# Design review: an antibody Fv against a clan AA aspartic protease

The starting design was an antibody Fv modelled against a clan AA aspartic protease from the PVC group, possibly just one domain of that protein.

Target: MIWGVVNARREAVVTLHLRGPDGAEISVDAVVDSGFSGSLTLPAATVTTLGLTRQSGGSAIFADGSSHSFDIFAAEVEWDGNWRTILVSAVGTETLMGMGLLVGHELRIEVVPGGEVEINPLP

Starting design: VH: EVKLVESGGGLVKPGGSLKLSCAASGFLFEFNHMSWVRQTPEKRLEWVVSISISGDEDYLDSVKGRFTVSRDNARNILYLQMTSLRSEDTAMYFCARILIIGSSSYGAMDVWGAGTSVTVSS VL: DVLMTQTPLSLPVSLGDQASISCRSSQTLQRRDGGNFLDWFLQKPGQSPKLLIYKASDRFSGVPDRFSGSGSGTDFTLKISRVEAEDLGVYYCFQNRGLQATFGGGTKLEIK

Co-folded model of the target and the binder:
Amino acid sequence: MIWGVVNARREAVVTLHLRGPDGAEISVDAVVDSGFSGSLTLPAATVTTLGLTRQSGGSAIFADGSSHSFDIFAAEVEWDGNWRTILVSAVGTETLMGMGLLVGHELRIEVVPGGEVEINPLP
Amino acid sequence: EVKLVESGGGLVKPGGSLKLSCAASGFLFEFNHMSWVRQTPEKRLEWVVSISISGDEDYLDSVKGRFTVSRDNARNILYLQMTSLRSEDTAMYFCARILIIGSSSYGAMDVWGAGTSVTVSS
Amino acid sequence: DVLMTQTPLSLPVSLGDQASISCRSSQTLQRRDGGNFLDWFLQKPGQSPKLLIYKASDRFSGVPDRFSGSGSGTDFTLKISRVEAEDLGVYYCFQNRGLQATFGGGTKLEIK
């Protein structure tokens, strides 16, 4: 069971516990983004604070024809009472949680400021 | 050791302004939700405001528009800017950390400072 | 706004007694998964409040097992199985389910 809240900008926000390879633990606010197929994005500064290990790189070509490179890291997230290894994309300035993290769960959002966000395991 | 130390309280006339500070140490301040809670002379506790890790602010309705919370993550300081002060704002003001406990993301105020006193009087 | 009502306002006890403090909310604090958004604090004389119980029934780290929380929905109880001198002070319940978090009025635990 994971609890969150809808903020004044109508974003579904969940606070996640993250852990790096050297045992550094932090909490981050993640915006739920069902249009993102990966697990989690993090700002570069947060990746540095956790001491995450680069796993791979990637790139995307945007509609204007520009190329955008990003790195992929491994981190642990506390999820369903356990530490779970996930891939983290170091792209942009926001922390987004995507469908890759939500696999096997029901997401419920009451879309009003202060509305409840609930992430429950499926049977 | 986790510590929160409030300062900036004092005596102020109605309609006046005051800025409270809370210096944090012993934890990663920028990765914790923070709050202000006040205790009236009648010993009632009132939640005043919370600020999330990502900067979302939630205010007690009676202070909305008069009080502004902010955080300086580089200096580990939580602020409360109070304006248009009223006699009912007279209280001891506590800074509190909201600890997120377990995988359910439940938050509770686990560490409180000793408080700073604000008196709004003619 | 969620109104929190504590009873009694004052609870005189002898050391070693069991004590029971009630907290009721004007709206349910229970989320759909069964979790209850209610915390208990103790404020000893001259000190700031300290967290005892979170999620209605979970003891915070370092809190003795003589403290127990129970209840769900709108009706909650804090019990102290054997009151010790260090337990004296004012107990507050607190809800944080909505954007307007609220405290109960407090219950003073004191010696007869």

Numbering runs sequentially along each chain; antibody residues are marked heavy or light, and all others are the target's. Every structure and outcome here was computed, not measured, and real binding may differ.

The Fv sat mainly against strands. Heavy CDR-H1 and CDR-H2 covered Ile26 through Asp29, CDR-H3 reached Trp3, Thr15, His17 and the Glu78 region, and the light chain met Trp3, Arg108, Glu116 and Glu118.

## Candidate 1

Heavy Ile53Asn replaced a side chain packed against Ser27, Val28 and Asp29, while heavy Gly102Leu changed a residue whose backbone hydrogen-bonded to His17. With both edits, predicted binding fell sharply. No reliable pose emerged; lost nonpolar packing or a crowded CDR-H3 could have been responsible.

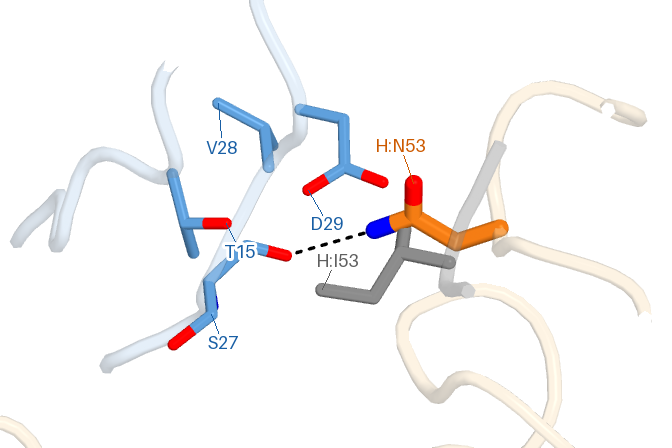
Heavy Ile53Asn near Ser27, Val28 and Asp29, with old side chains gray, new ones orange and target residues blue. Dashes in these pictures mark polar contacts in a single prediction; the text goes by what most predictions agree on, which may be fewer bonds.

## Candidate 2

Heavy Gly102Arg altered the same His17 partner, and light Arg31Phe replaced a residue resting on Trp3. The variant was predicted to perform worse than the starting design. Heavy Arg102 formed salt bridges with Glu25 and Glu78 but approached positively charged Arg19 and lacked the His17 bond. Light Phe31 packed against Trp3 and Glu116. The new contacts apparently did not offset the disturbance to CDR-H3.

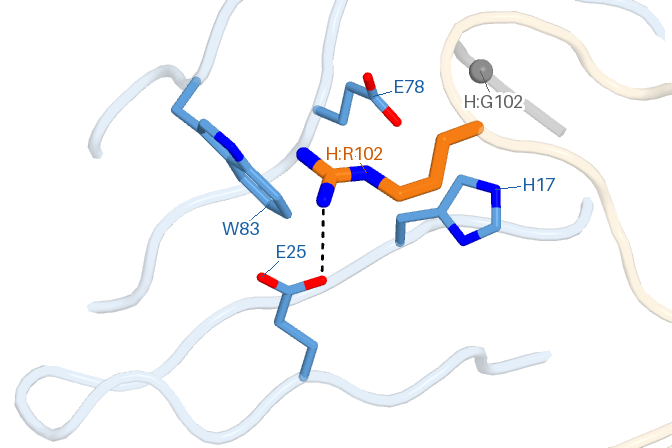
Heavy Gly102Arg with His17, Glu25, Glu78 and Trp83.

## Candidate 3

Heavy Phe31Met replaced a ring lying against Ile26, Ser27 and Thr49; light Phe37Tyr added a hydroxyl to one against Trp3. In their presence, modelled binding appeared greatly diminished. The complex could not be placed confidently, though flexible methionine may have packed less well than a flat ring.

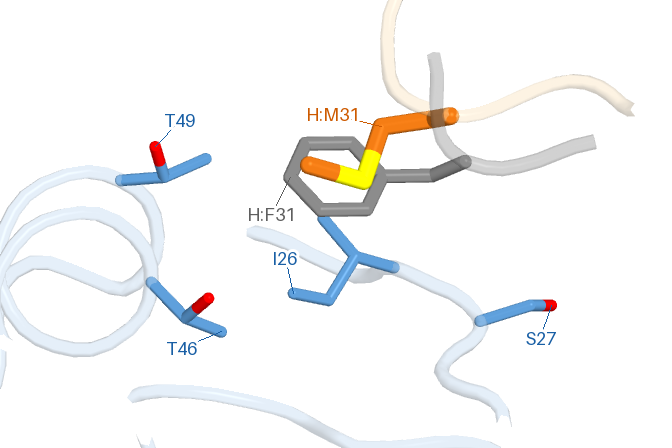
Heavy Phe31Met beside Ile26, Ser27, Thr46 and Thr49.

## Candidate 4

Heavy Leu99Thr changed a residue without steady target contact, and heavy Ser105Gly removed a side chain hydrogen-bonded to the Thr15 backbone. The pair was predicted to stabilize the complex and was carried forward. Heavy Thr99 stayed off the target, while heavy Gly105 bonded to Thr15 backbone to backbone. Heavy Ser104 picked up Ile2 and Glu78, and heavy Tyr106 packed on Trp3, although heavy Ile100 lost its His17 bond. Glycine may have let the loop settle closer, but neither edit was tested alone.

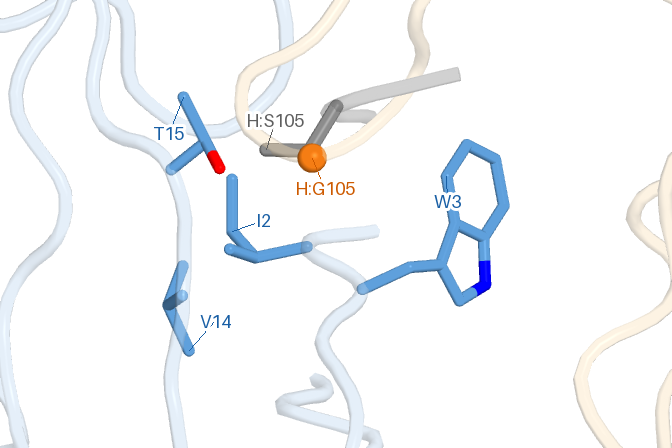
Heavy Ser105Gly near Ile2, Trp3, Val14 and Thr15.

## Candidate 5

Heavy Asp58Asn, heavy Ala108Ile and light Gly98Lys all changed residues with no steady target contact. Computed binding was tighter, and these edits joined the best design so far. None of the new residues engaged the target consistently, but heavy Ile100 and heavy Gly102 regained backbone bonds to His17. Heavy Ser103 took over Ile2 packing from heavy Ser104, which also lost its Trp3 bond. The benefit was probably indirect, perhaps through loop shape.

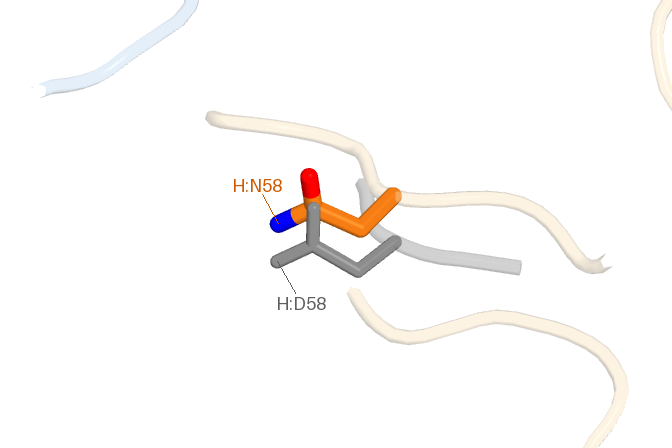
Heavy Asp58Asn, with no target residue near enough to draw.

## Candidate 6

Heavy Ser103Arg replaced a serine that packed on Ile2 and hydrogen-bonded to the Trp3 and Asp80 backbones. Light Arg32Lys changed a residue lying against Arg108 and salt-bridged to Glu118. Together they made for a much worse predicted binder. Light Lys32 kept the salt bridge, whereas heavy Arg103 rested on Asp80 and Gly81 without the serine's bonds, making it the likelier cause.

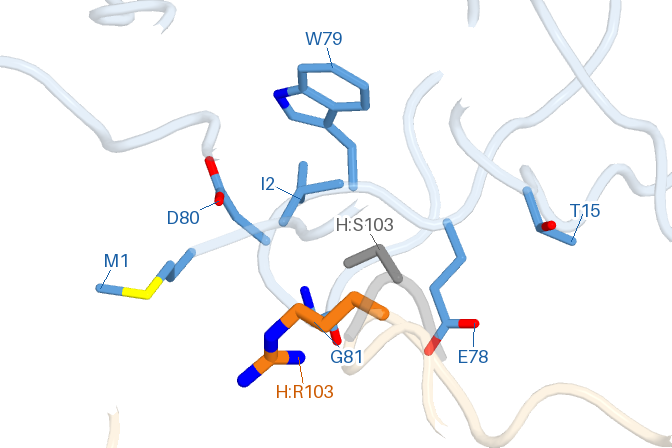
Heavy Ser103Arg among Ile2, Glu78, Trp79, Asp80 and Gly81.

## Candidate 7

Heavy Ser103Ile revisited that serine, light Arg31Ser shortened a side chain on Trp3 and Glu116, and light Arg32His replaced the Glu118 partner. Predicted binding dropped steeply. No dependable pose remained, possibly because CDR-H3 and CDR-L1 were disturbed at once.

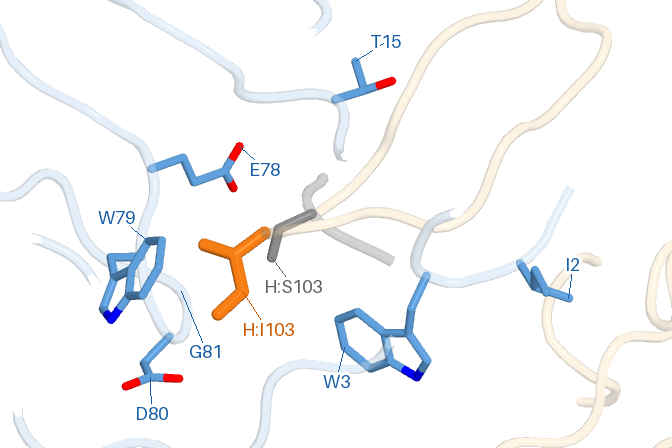
Heavy Ser103Ile near Ile2, Trp3, Trp79 and Asp80.

## Candidate 8

Heavy Leu28Phe enlarged a residue that grazed Glu25, Ile26 and Thr49, and light Leu99Val shortened one packed against Gly114. The variant was predicted to perform on par with the best design so far and was not kept. Heavy Phe28 packed on Ile26 and Thr49, and heavy Phe31 reached Thr46, while light Val99 only brushed Gly114. Gains and losses may have cancelled.

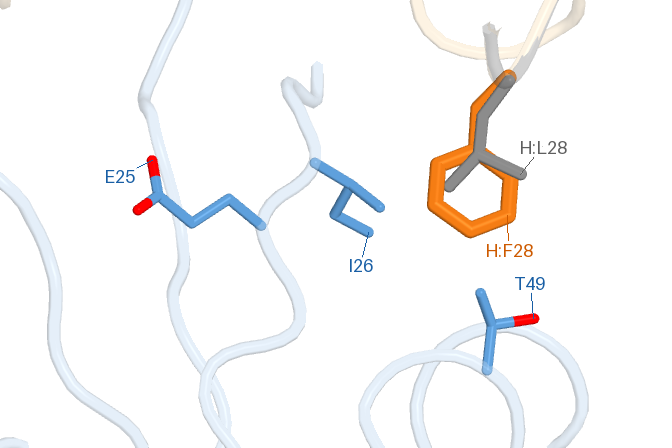
Heavy Leu28Phe beside Glu25, Ile26 and Thr49.

## Candidate 9

Heavy Leu28Tyr changed the same peripheral leucine, while light Arg31Glu and light Arg32Leu replaced the arginines facing Glu116 and Glu118. Modelled binding appeared severely diminished. The pose was uncertain, but placing a negative charge near Glu116 and removing the Glu118 salt bridge plausibly both hurt.

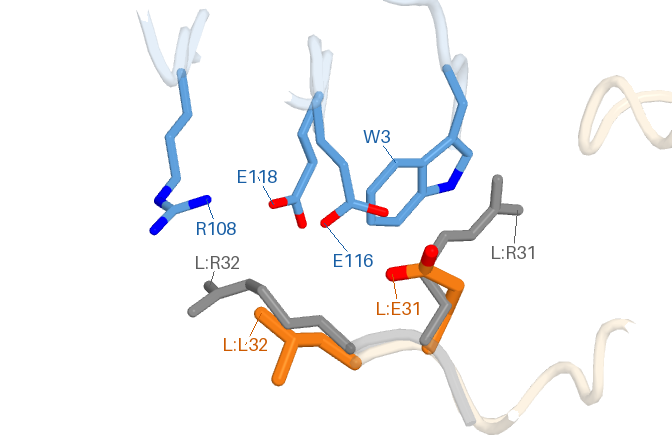
Light Arg31Glu and Arg32Leu, overlaid on the earlier design's pose, with Trp3, Arg108, Glu116 and Glu118.

## Candidate 10

Heavy Gly102Pro altered the backbone bonded to His17, and heavy Ser104Glu changed a residue skimming Trp3. The pair was predicted to destabilize the complex. Heavy Pro102 packed against His17 and Glu78 without the hydrogen bond, heavy Glu104 still only skimmed Trp3, and heavy His33 switched from Thr15 to Asp29. Proline lacks a backbone NH and restricts the loop, which may explain the loss.

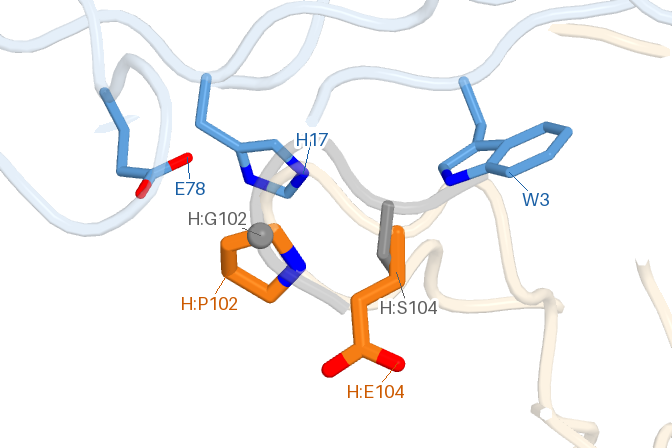
Heavy Gly102Pro and Ser104Glu with Trp3, His17 and Glu78.

## Candidate 11

Heavy Phe31Met replaced the ring on Ile26 and Thr49, heavy Ile100Leu changed a residue packed on Thr15 and backbone-bonded to His17, and light Arg97Lys altered a salt bridge partner of Glu116. Computed binding was far weaker. Without a trustworthy pose the cause stayed unclear, though heavy Phe31Met had also featured in the third candidate's decline.

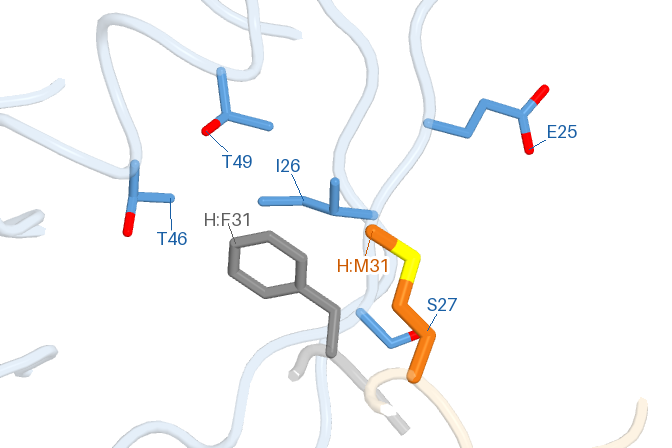
Heavy Phe31Met near Ile26, Ser27, Thr46 and Thr49.

## Candidate 12

Heavy Ser54Asp replaced a residue hydrogen-bonded to Asp29 through side chain and backbone, alongside heavy Ile100Leu at Thr15 and His17. These made for a far poorer predicted binder. Heavy Asp54 lost its bonds and set negative charge against Asp29, probably causing repulsion. Heavy Leu100 kept the Thr15 packing but lost the His17 bond.

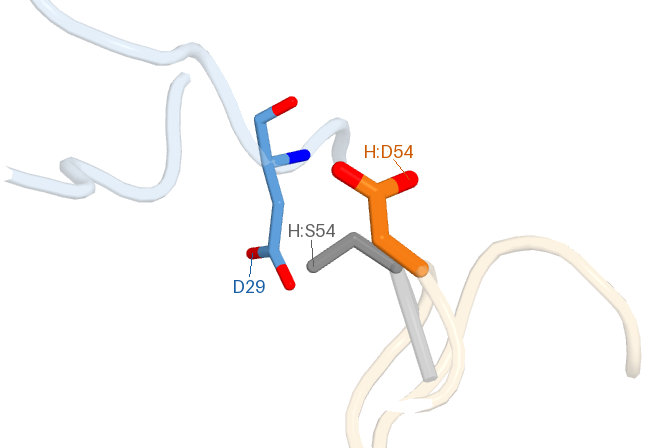
Heavy Ser54Asp facing Asp29.

## Candidate 13

Heavy Phe31Ile replaced the ring on Ile26 and Thr49, and heavy Ser103Leu replaced the serine contacting Ile2, Trp3 and Asp80. Predicted binding went down substantially. Heavy Ile31 packed only on Ile26. Heavy Leu103 kept the Trp3 bond and added packing on Glu78 and Trp79, but lost the Asp80 bond, while heavy Ile100 lost its bond to His17. Added hydrophobic contact seemingly could not compensate.

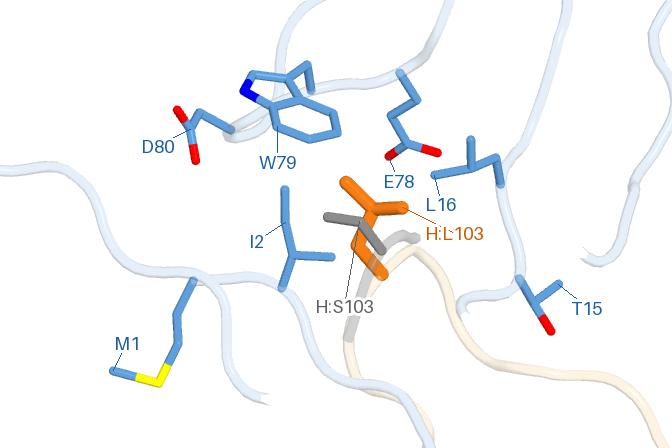
Heavy Ser103Leu among Ile2, Glu78, Trp79 and Asp80.

## Candidate 14

Heavy Gly102Ser and heavy Ser103Arg changed the neighbours bonded to His17, Trp3 and Asp80. Light Asp33Pro replaced a residue packed on Met1 and hydrogen-bonded to Trp3. The variant was predicted to perform far below the best design so far. Heavy Ser102 bonded to Glu78 instead of His17, heavy Arg103 merely brushed Met1, and light Pro33 had no steady contact. These losses probably outweighed a new salt bridge between light Arg31 and Glu116.

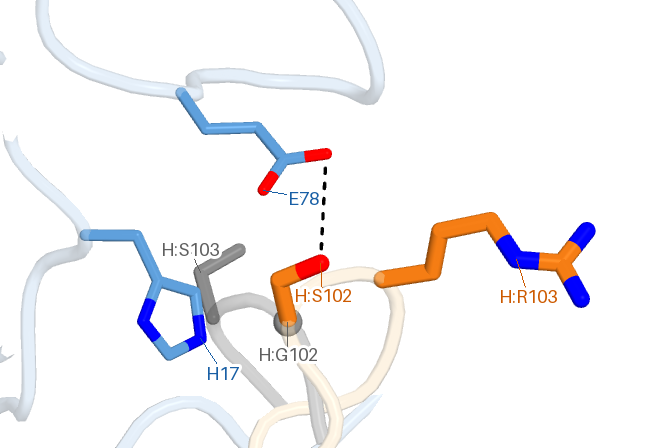
Heavy Ser103Arg and Gly102Ser with His17 and Glu78, the old binder overlaid on the new pose.

## Candidate 15

Heavy Ser103Arg again replaced the Trp3 and Asp80 partner, now with heavy Ser104Gly at the position skimming Trp3. Modelled binding appeared much diminished. Both new residues made only glancing contacts, suggesting that a flexible neighbour could not make room for arginine.

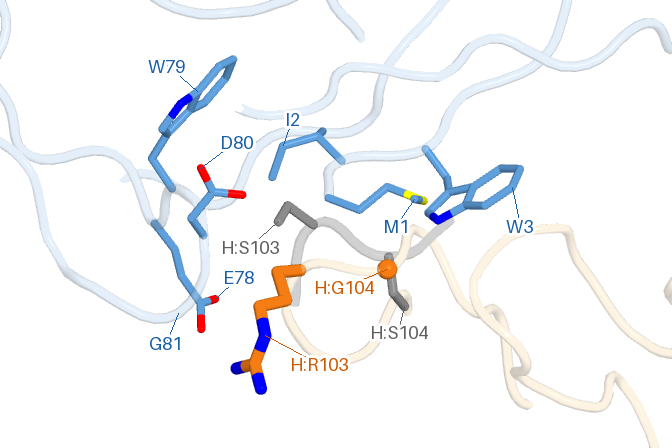
Heavy Ser103Arg and Ser104Gly near Met1, Ile2, Trp3, Asp80 and Gly81.

## Candidate 16

Heavy Leu28Val shortened the leucine grazing Ile26, heavy Phe31Trp enlarged the ring on Ile26 and Thr49, and heavy Ser52Gly removed a hydroxyl bonded to Asp29. The combination was predicted to destabilize the complex strongly. Heavy Trp31 kept its packing and heavy Val28 lost contact. Heavy Gly52 and heavy Ser54 each gave up a bond to Asp29, a likely cause even though heavy His33 gained one.

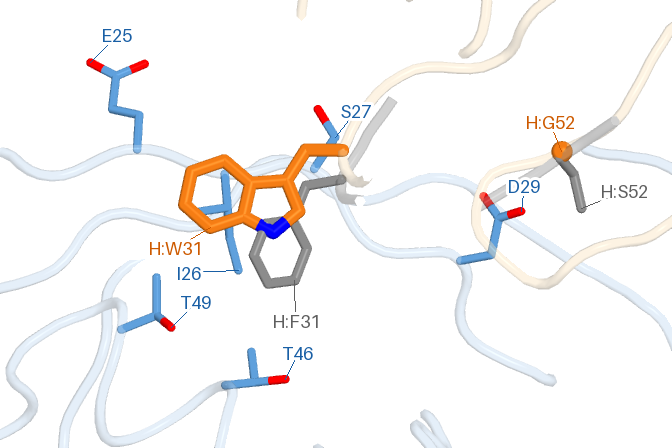
Heavy Phe31Trp and Ser52Gly with Ile26, Asp29 and Thr49.

## What this target wants

The fifth candidate was best overall, with a confidently modelled interface and far better predicted binding than the start. It carried heavy Asp58Asn, heavy Leu99Thr, heavy Ser105Gly, heavy Ala108Ile and light Gly98Lys.

Final design: VH: EVKLVESGGGLVKPGGSLKLSCAASGFLFEFNHMSWVRQTPEKRLEWVVSISISGDENYLDSVKGRFTVSRDNARNILYLQMTSLRSEDTAMYFCARITIIGSSGYGIMDVWGAGTSVTVSS VL: DVLMTQTPLSLPVSLGDQASISCRSSQTLQRRDGGNFLDWFLQKPGQSPKLLIYKASDRFSGVPDRFSGSGSGTDFTLKISRVEAEDLGVYYCFQNRKLQATFGGGTKLEIK

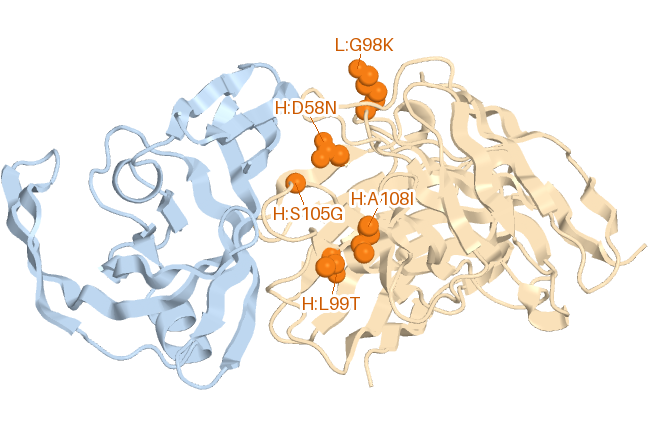
The final complex, with the target pale blue, the binder pale orange and changed side chains as orange spheres.

Because edits always came in groups, individual preferences are inferences. The predictions favored small hydroxyl side chains at heavy 52 and 54 to bond with Asp29, with nonpolar heavy Ile53 between them and heavy Phe31 on Ile26 and Thr49. In CDR-H3, they favored heavy Ile100 and heavy Gly102 for backbone bonds to His17, heavy Ser103 for Trp3 and Asp80, and glycine at heavy 105. On the light chain, they favored arginines at 31, 32 and 97 facing Glu116 and Glu118, and light Asp33 against Trp3.

The predictions argued against larger residues at heavy 102 and 103, further negative charge beside Asp29 or Glu116, and trading hydrogen bonds for bulk. The modelled gains came from editing around the main contact residues while leaving them in place.